# Reading a nanobody's interface with a response regulator

The starting design is a nanobody (VHH) modelled against a response regulator transcription factor from Burkholderiales, possibly just one domain of it.

Target: MPPAYRIAVVESDDLMRQLIVQWLAEAGHTVTVAQPGTLAGLQVDLVIANVSSPRSAAPLVRRLKALQHVPLIVLSARLGRGQGTSAPLIGQLGAAAVLPKPFTHGELMQAVETAMG

Starting design: QVQLVESGGGLVQPGGSLRLSCAASGSISSLKDMGWYRQAPGKQRELVAHIFSRGNTIYADSVKGRFTISRDNAKNTVYLQMNSLKPEDTAVYYCNEGEPVVGSSGELALDNLDSWGQGTQVTVSS

Backbone model:
């Protein structure tokens, strides 16, 4: 029986958000849709957040430090593939992982498992 | 060995309605994850609606509230009810089975989409 987590999802694209939420809920997780500004008020085990640009990554890190060691998965087309700046941002995000787009159901589930393990 | 046949397209005026059908045949015993996609000329194929094996549904924002996906397992058929049609809904509509993937630019597509039917043309003209 795989563990169940409380997961916050930050993704503004409606169809991608719906898909991610359905996949996580199907795996038994409790999913809360959030905005970056509301993350500090949540009691979750994991945050999955879309980063639309490198400019938005640093403010995301600052907000996530208020969550006191909650792991982060960053969803991005731009941060995980050959970009020279992605490694420093991953380090500053703490226990963060990057899941580059495009990705499948199984790749998302593996990213969750790795982040929590 | 699953064969999917789309039907129900046609020419309709703005504000009109159509119901598309996706009939499955072959060795499939029940429909599971099924989706409707559309492709306008010169554009990439995009997910319109998806029905999960458990019956939950998701919709592209552009069709939410106007389109409804449903499934009749007794008939091995998935439907797309399209109401309040607009000219921008003009496209060839396809069904396919399988889970969608998250694309790099916000599009959704099936991971290994190499088996598409002929589709059914929907034309909404003023």
């Amino acid at each position: 029986m795989p563990p169940a987590y409380r997961i916050a999802v930050v993704e503004s694209d409606d169809l991608m958000r719906q898909l991610i939420v359905q996949w996580l809920a199907e795996a038994g997780h409790t999913v809360t849709v959030a905005q970056p500004g509301t993350l500090a008020g949540l009691q979750v085990d994991l945050v999955i957040a879309n980063v639309s640009s490198p400019r938005s990554a640093a403010p995301l890190v600052r907000r996530l430090k208020a969550l006191q060691h909650v792991p982060l998965i960053v969803l991005s087309a731009r941060l995980g593939r050959g970009q020279g700046t992605s490694a420093p941002l991953i380090g500053q995000l703490g226990a963060a992982a990057v899941l580059p787009k495009p990705f499948t159901h199984g790749e998302l589930m593996q990213a969750v498992e790795t982040a929590m393990g | 060995q699953v064969q999917l046949v789309e039907s129900g397209g046609g020419l309709v005026q703005p504000g009109g309605s159509l119901r598309l059908s996706c009939a499955a045949s072959g060795s499939i015993s029940s429909l599971k994850d099924m989706g409707w996609y559309r492709q306008a000329p010169g554009k990439q194929r995009e997910l319109v609606a998806h029905i999960f094996s458990r019956g939950n549904t998701i919709y592209a924002d552009s069709v939410k509230g106007r389109f409804t996906i449903s499934r009749d397992n007794a008939k091995n058929t998935v439907y797309l009810q399209m109401n309040s049609l607009k000219p921008e809904d003009t496209a060839v509509y396809y069904c396919n089975e399988g889970e969608p993937v998250v694309g790099s630019s916000g599009e959704l597509a099936l991971d290994n989409l190499d088996s598409w039917g002929q589709g059914t043309q929907v034309t909404v003209s003023s």

Numbering runs sequentially along each chain, without an antibody scheme. The binder's CDR2 lies along a target helix, with F52, N56 and I58 together covering the target's L15, Q18, L19 and Q22. In CDR3, binder V102 nestles among target M16, L19, W23, K101 and F103. From the framework, binder K64 forms a salt bridge with target D14.

All structures and outcomes here are computed predictions, plausible but untested by experiment. Each trial makes substitutions in the template, the best design so far.

## CDR2 and the target helix

Problem: What is the expected binding outcome of N56→Y?

Solution: Probably diminished binding. Tyrosine rests against target Q22, as asparagine does, so the ring adds bulk without finding a new partner. It may suit this polar spot poorly.

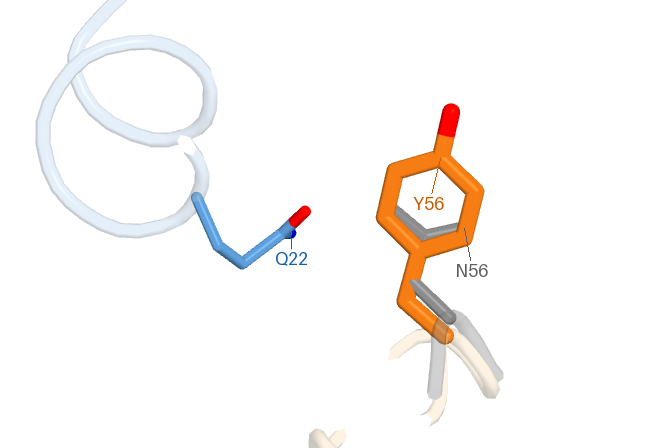
N56→Y beside target Q22, with the old side chain gray, the new one orange and the target blue. Throughout, dashed lines are the polar contacts of just the one model drawn; the discussion ignores those that don't recur across predictions.

Problem: What is the expected affinity change for the T57→Y variant?

Solution: A decrease. Binder T57 has no lasting contact with the target, and the tyrosine variant cannot be placed reliably, so the contacts leave the cause open.

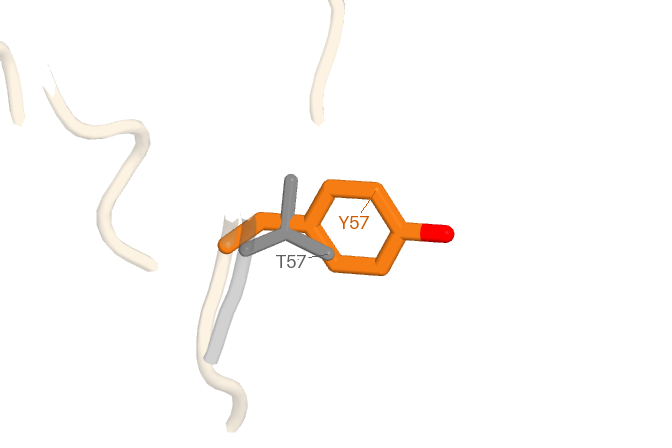
T57→Y, with no target residue near enough to draw.

Problem: Could you tell me whether Y59→K improves the predicted affinity?

Solution: No, it holds about steady. Binder position 59 hydrogen-bonds to target Q18 through its backbone, which lysine does equally well. A new hydrogen bond from binder E99 to target W23 brings no evident gain.

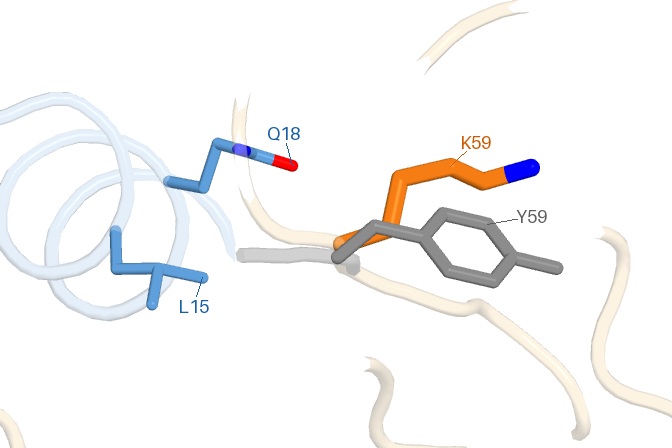
Y59→K with target L15 and Q18.

Problem: Tell me whether N56→F leaves predicted binding better or worse than the template's.

Solution: Worse. Asparagine lies against target Q22, whereas the phenylalanine variant has no dependable pose. A second unfavorable ring suggests that aromatic bulk is unwelcome here.

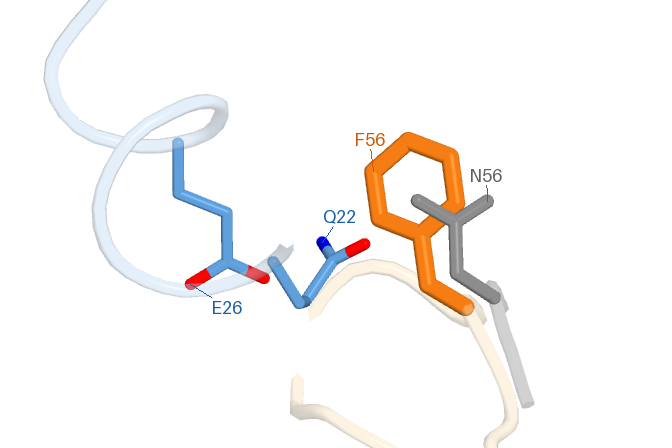
N56→F with target Q22 and E26.

Problem: What is the expected binding outcome of Y59→L/G103→S?

Solution: Probably unchanged binding. Leucine keeps the backbone hydrogen bond to target Q18, again suggesting latitude in that side chain. In CDR3, serine only grazes target M16, K101 and P102, as glycine does.

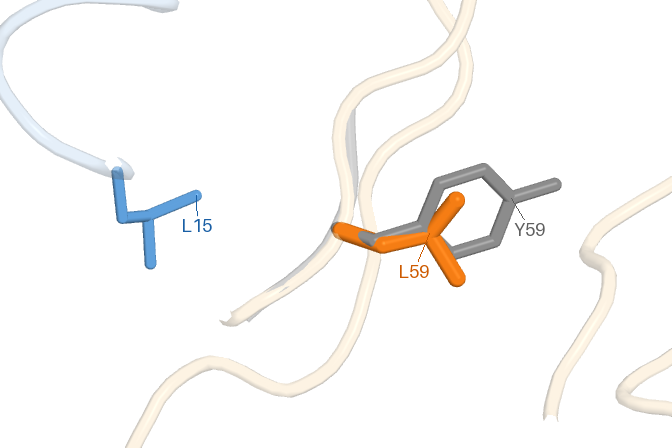
Y59→L with target L15.

Problem: What is the expected affinity change for the F52→K/Y59→H variant?

Solution: A large decrease. No reliable pose remains. Replacing the ring that covers target L19 and Q22 with a charged chain is the likelier cause, since position 59 tolerates other changes, but the pair does not isolate it.

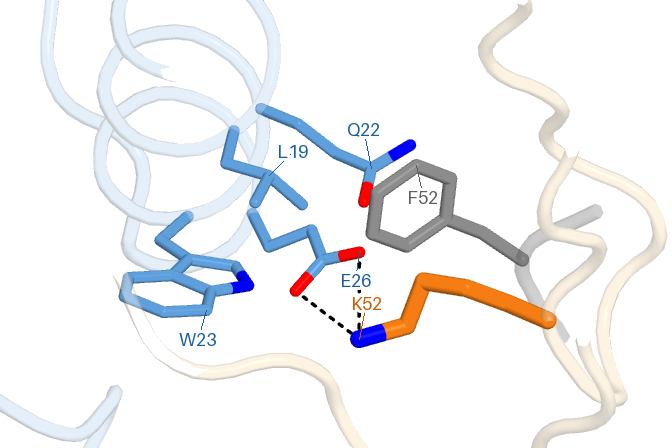
F52→K with target L19, Q22, W23 and E26.

## CDR3 and CDR2 around the target's L19

Problem: Does L108→I/L113→A improve the predicted affinity?

Solution: Yes, it improves. Binder L108 lies against target L15 and L19, yet isoleucine makes no consistent contact in this model, and position 113 makes none before or after. The contacts do not explain the gain, and neither CDR3 substitution can be credited alone. Both enter the template.

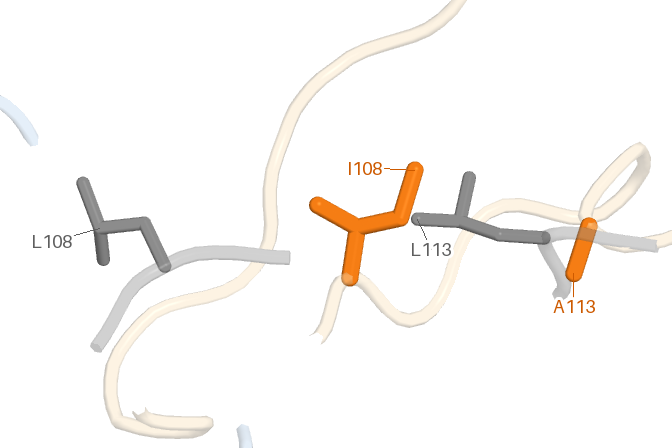
L108→I/L113→A, with the old binder laid onto the new pose and no target residue near enough to draw.

Problem: Is predicted binding better or worse with F52→V than with the template?

Solution: Far worse. The variant has no trustworthy pose. Valine is hydrophobic too, but probably too short to cover target L19 and Q22 as phenylalanine does.

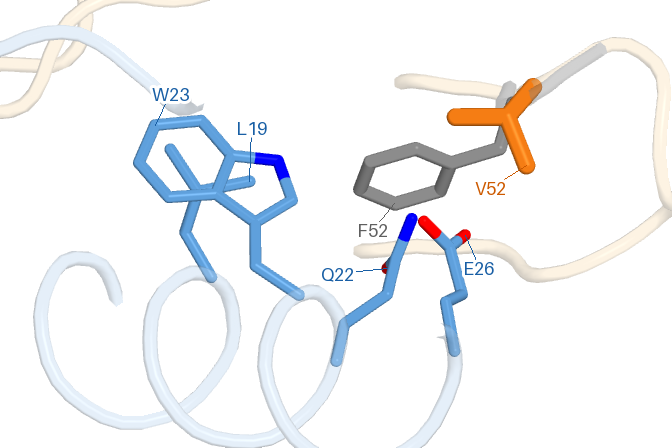
F52→V with target L19, Q22, W23 and E26.

Problem: What is the expected binding outcome of N56→R/V101→A?

Solution: Probably diminished binding. Arginine keeps the contact with target Q22 and adds a hydrogen bond to it. However, binder V101 touches target P102, F103 and T104, while alanine reaches only T104. That lost packing may outweigh the new bond, or arginine may itself be too large.

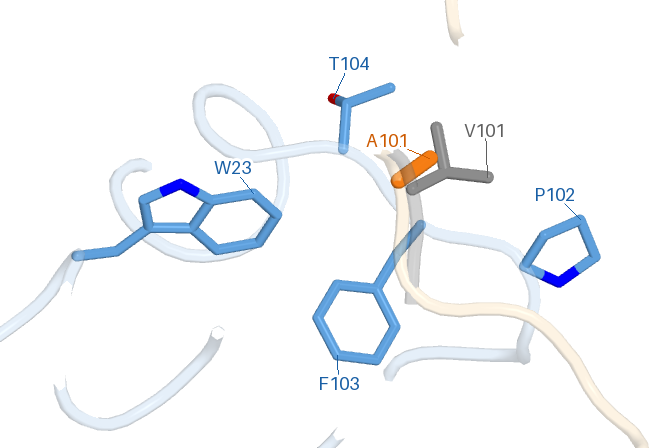
V101→A with target W23, P102, F103 and T104.

Problem: What is the expected affinity change for the V102→S variant?

Solution: A large decrease. Serine keeps the backbone pairing with target F103, adds a hydrogen bond to that backbone and still touches target M16. But it loses valine's contacts with target L19, W23 and K101. This largely nonpolar pocket appears to value hydrophobic filling above an extra polar bond.

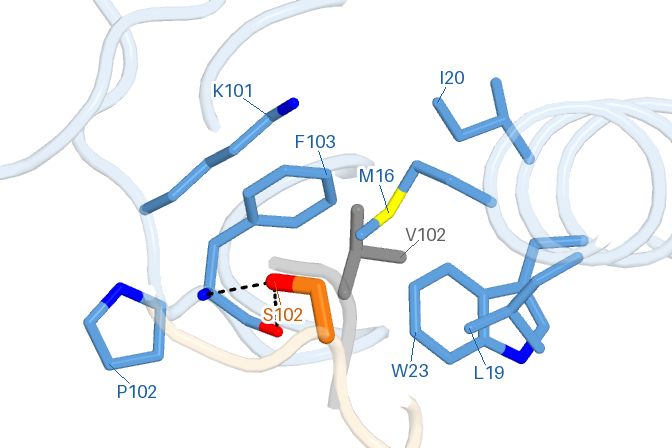
V102→S with target M16, L19, I20, W23, K101, P102 and F103.

Problem: Could you tell me whether Y59→T/V102→D improves the predicted affinity?

Solution: No, it drops sharply. Without a reliable pose, neither position 59's bond to target Q18 nor position 102's pocket contacts can be confirmed. Burying a charge among target M16, L19 and W23 should be costly, making aspartate the main suspect, though threonine may contribute.

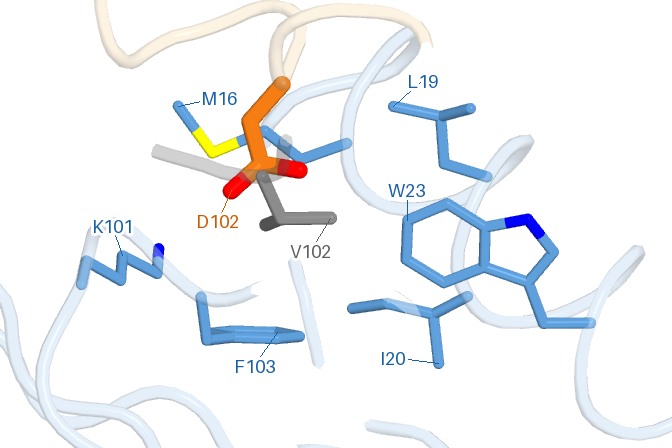
V102→D laid onto the template's pose, with target M16, L19, I20, W23, K101 and F103.

Problem: Tell me whether F52→Y leaves predicted binding better or worse than the template's.

Solution: Far worse. Just one added hydroxyl leaves the model unable to place the binder with confidence. The site by target L19 and Q22 may lack room for that group, or a partner for it.

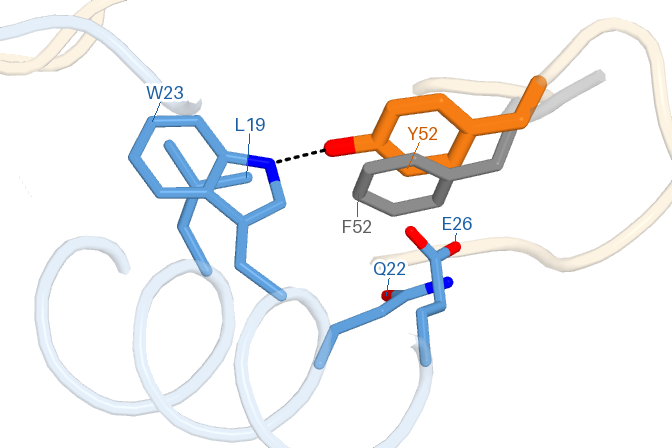
F52→Y with target L19, Q22, W23 and E26.

Problem: What is the expected binding outcome of F52→A?

Solution: Probably much diminished binding. Alanine loses target L19 and only brushes Q22 and E26, while binder E99 loses its hydrogen bond to target H105. With the other replacements, this suggests that both the ring's size and its nonpolar character matter.

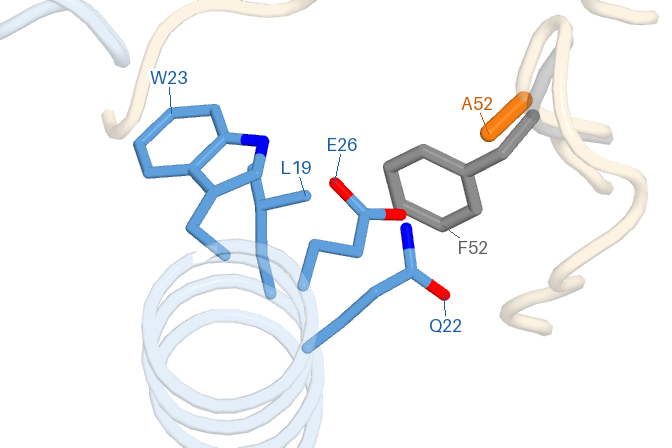
F52→A with target L19, Q22, W23 and E26.

## Near the target's Q22 and P102

Problem: What is the expected affinity change for the N56→S variant?

Solution: An increase. Where asparagine simply leans on target Q22, serine hydrogen-bonds to it. A compact hydroxyl side chain plausibly suits the glutamine's amide, supplying a partner with little bulk. S56 joins the template.

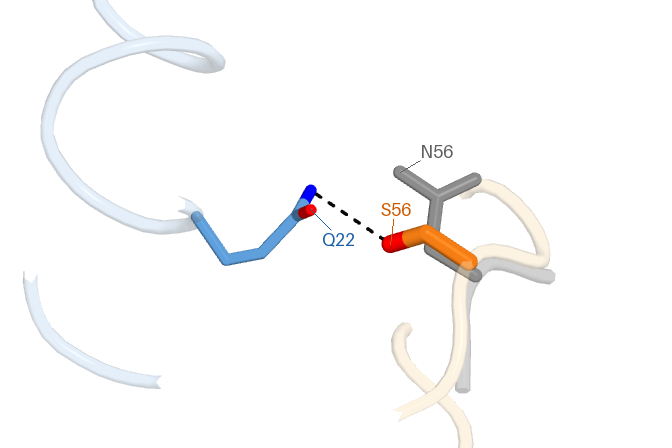
N56→S with target Q22.

Problem: Does A109→R improve the predicted affinity?

Solution: Yes, it improves. Alanine in this CDR3 position makes no lasting contact, and arginine merely skims target P102. Binder K64 also comes near target R17, a like charge that would not be expected to help. The contacts offer little explanation, but R109 joins the template.

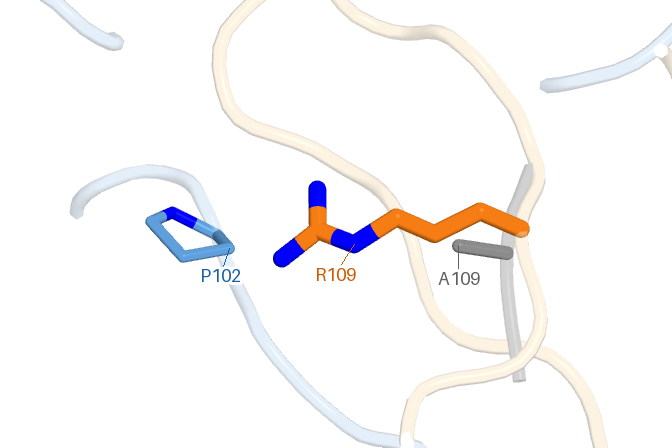
A109→R with target P102.

Problem: Is predicted binding better or worse with S56→Y/G103→D than with the template?

Solution: Far worse. Tyrosine rests on target Q22 without serine's hydrogen bond, while aspartate, like glycine, only grazes target K101 and P102. Binder F52 gains contact with target W23 and E26, but binder V102 loses W23, suggesting a shifted fit. Tyrosine is already unfavorable alone, though aspartate may share responsibility.

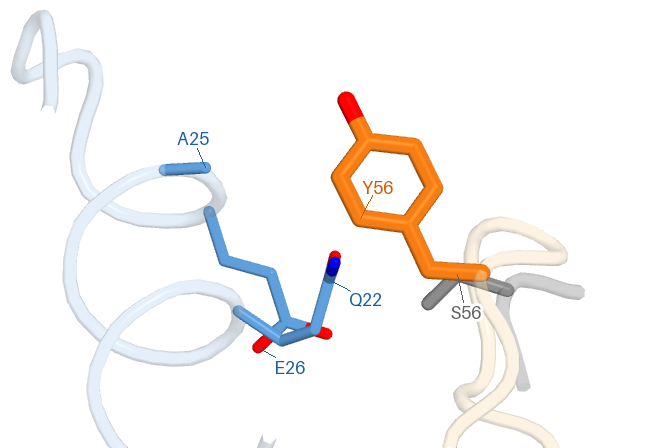
S56→Y with target Q22, A25 and E26.

Problem: What is the expected binding outcome of S56→N?

Solution: Probably unchanged binding. In this template, asparagine both touches target Q22 and hydrogen-bonds to it. Either small polar residue can apparently serve, so serine's earlier advantage may depend on context. The template keeps S56.

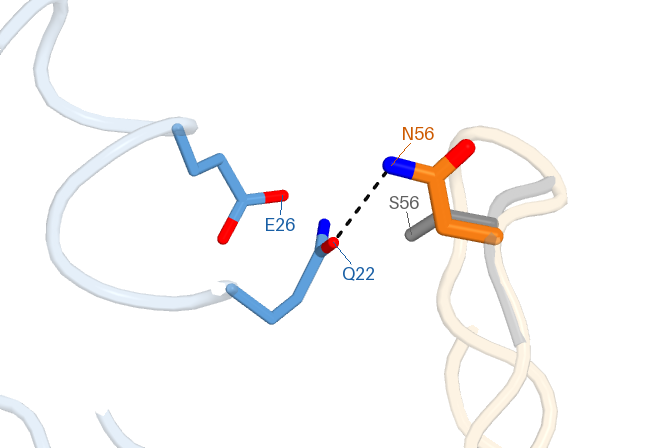
S56→N with target Q22 and E26.

## The whole interface

The best design carries N56→S/L108→I/A109→R/L113→A. It is predicted to bind far better than the starting design, with a confidently modelled interface.

Final design: QVQLVESGGGLVQPGGSLRLSCAASGSISSLKDMGWYRQAPGKQRELVAHIFSRGSTIYADSVKGRFTISRDNAKNTVYLQMNSLKPEDTAVYYCNEGEPVVGSSGEIRLDNADSWGQGTQVTVSS

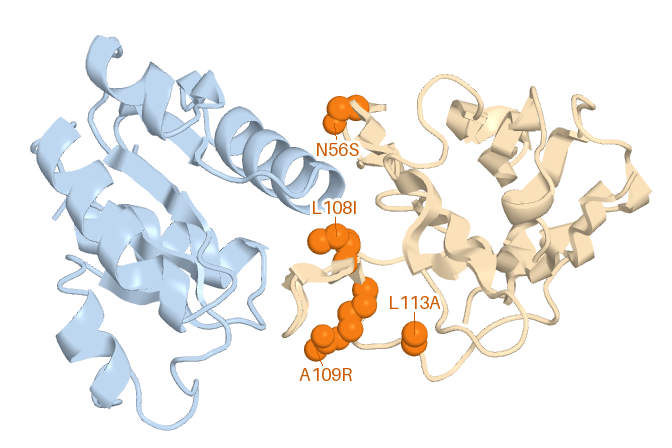
The final complex, with the target pale blue, the binder pale orange and the side chains that differ from the start as orange spheres.

The predictions favor two hydrophobic anchors on the binder. Position 52 wants phenylalanine over target L19 and Q22, since smaller residues and even tyrosine fare badly. Position 102 wants a nonpolar side chain such as valine among target M16, W23 and F103, with its backbone paired to F103.

Around them, binder L47, I58 and I108 cover target L15 in the final model, with I108 also reaching M16 and L19. Binder K64 pairs with target D14, and binder E99 hydrogen-bonds to target W23 and H105. None of these positions is tested alone. The models also favor keeping R109 and the I108/A113 pair, for unclear reasons.

Binder position 56 does best with a small polar partner for target Q22, while position 59 bonds through its backbone and accepts tyrosine, lysine or leucine. The predictions argue against aromatic rings at binder 56, tyrosine at 57, polar or charged residues at 102, any replacement tried for F52 and, more tentatively, trimming binder V101.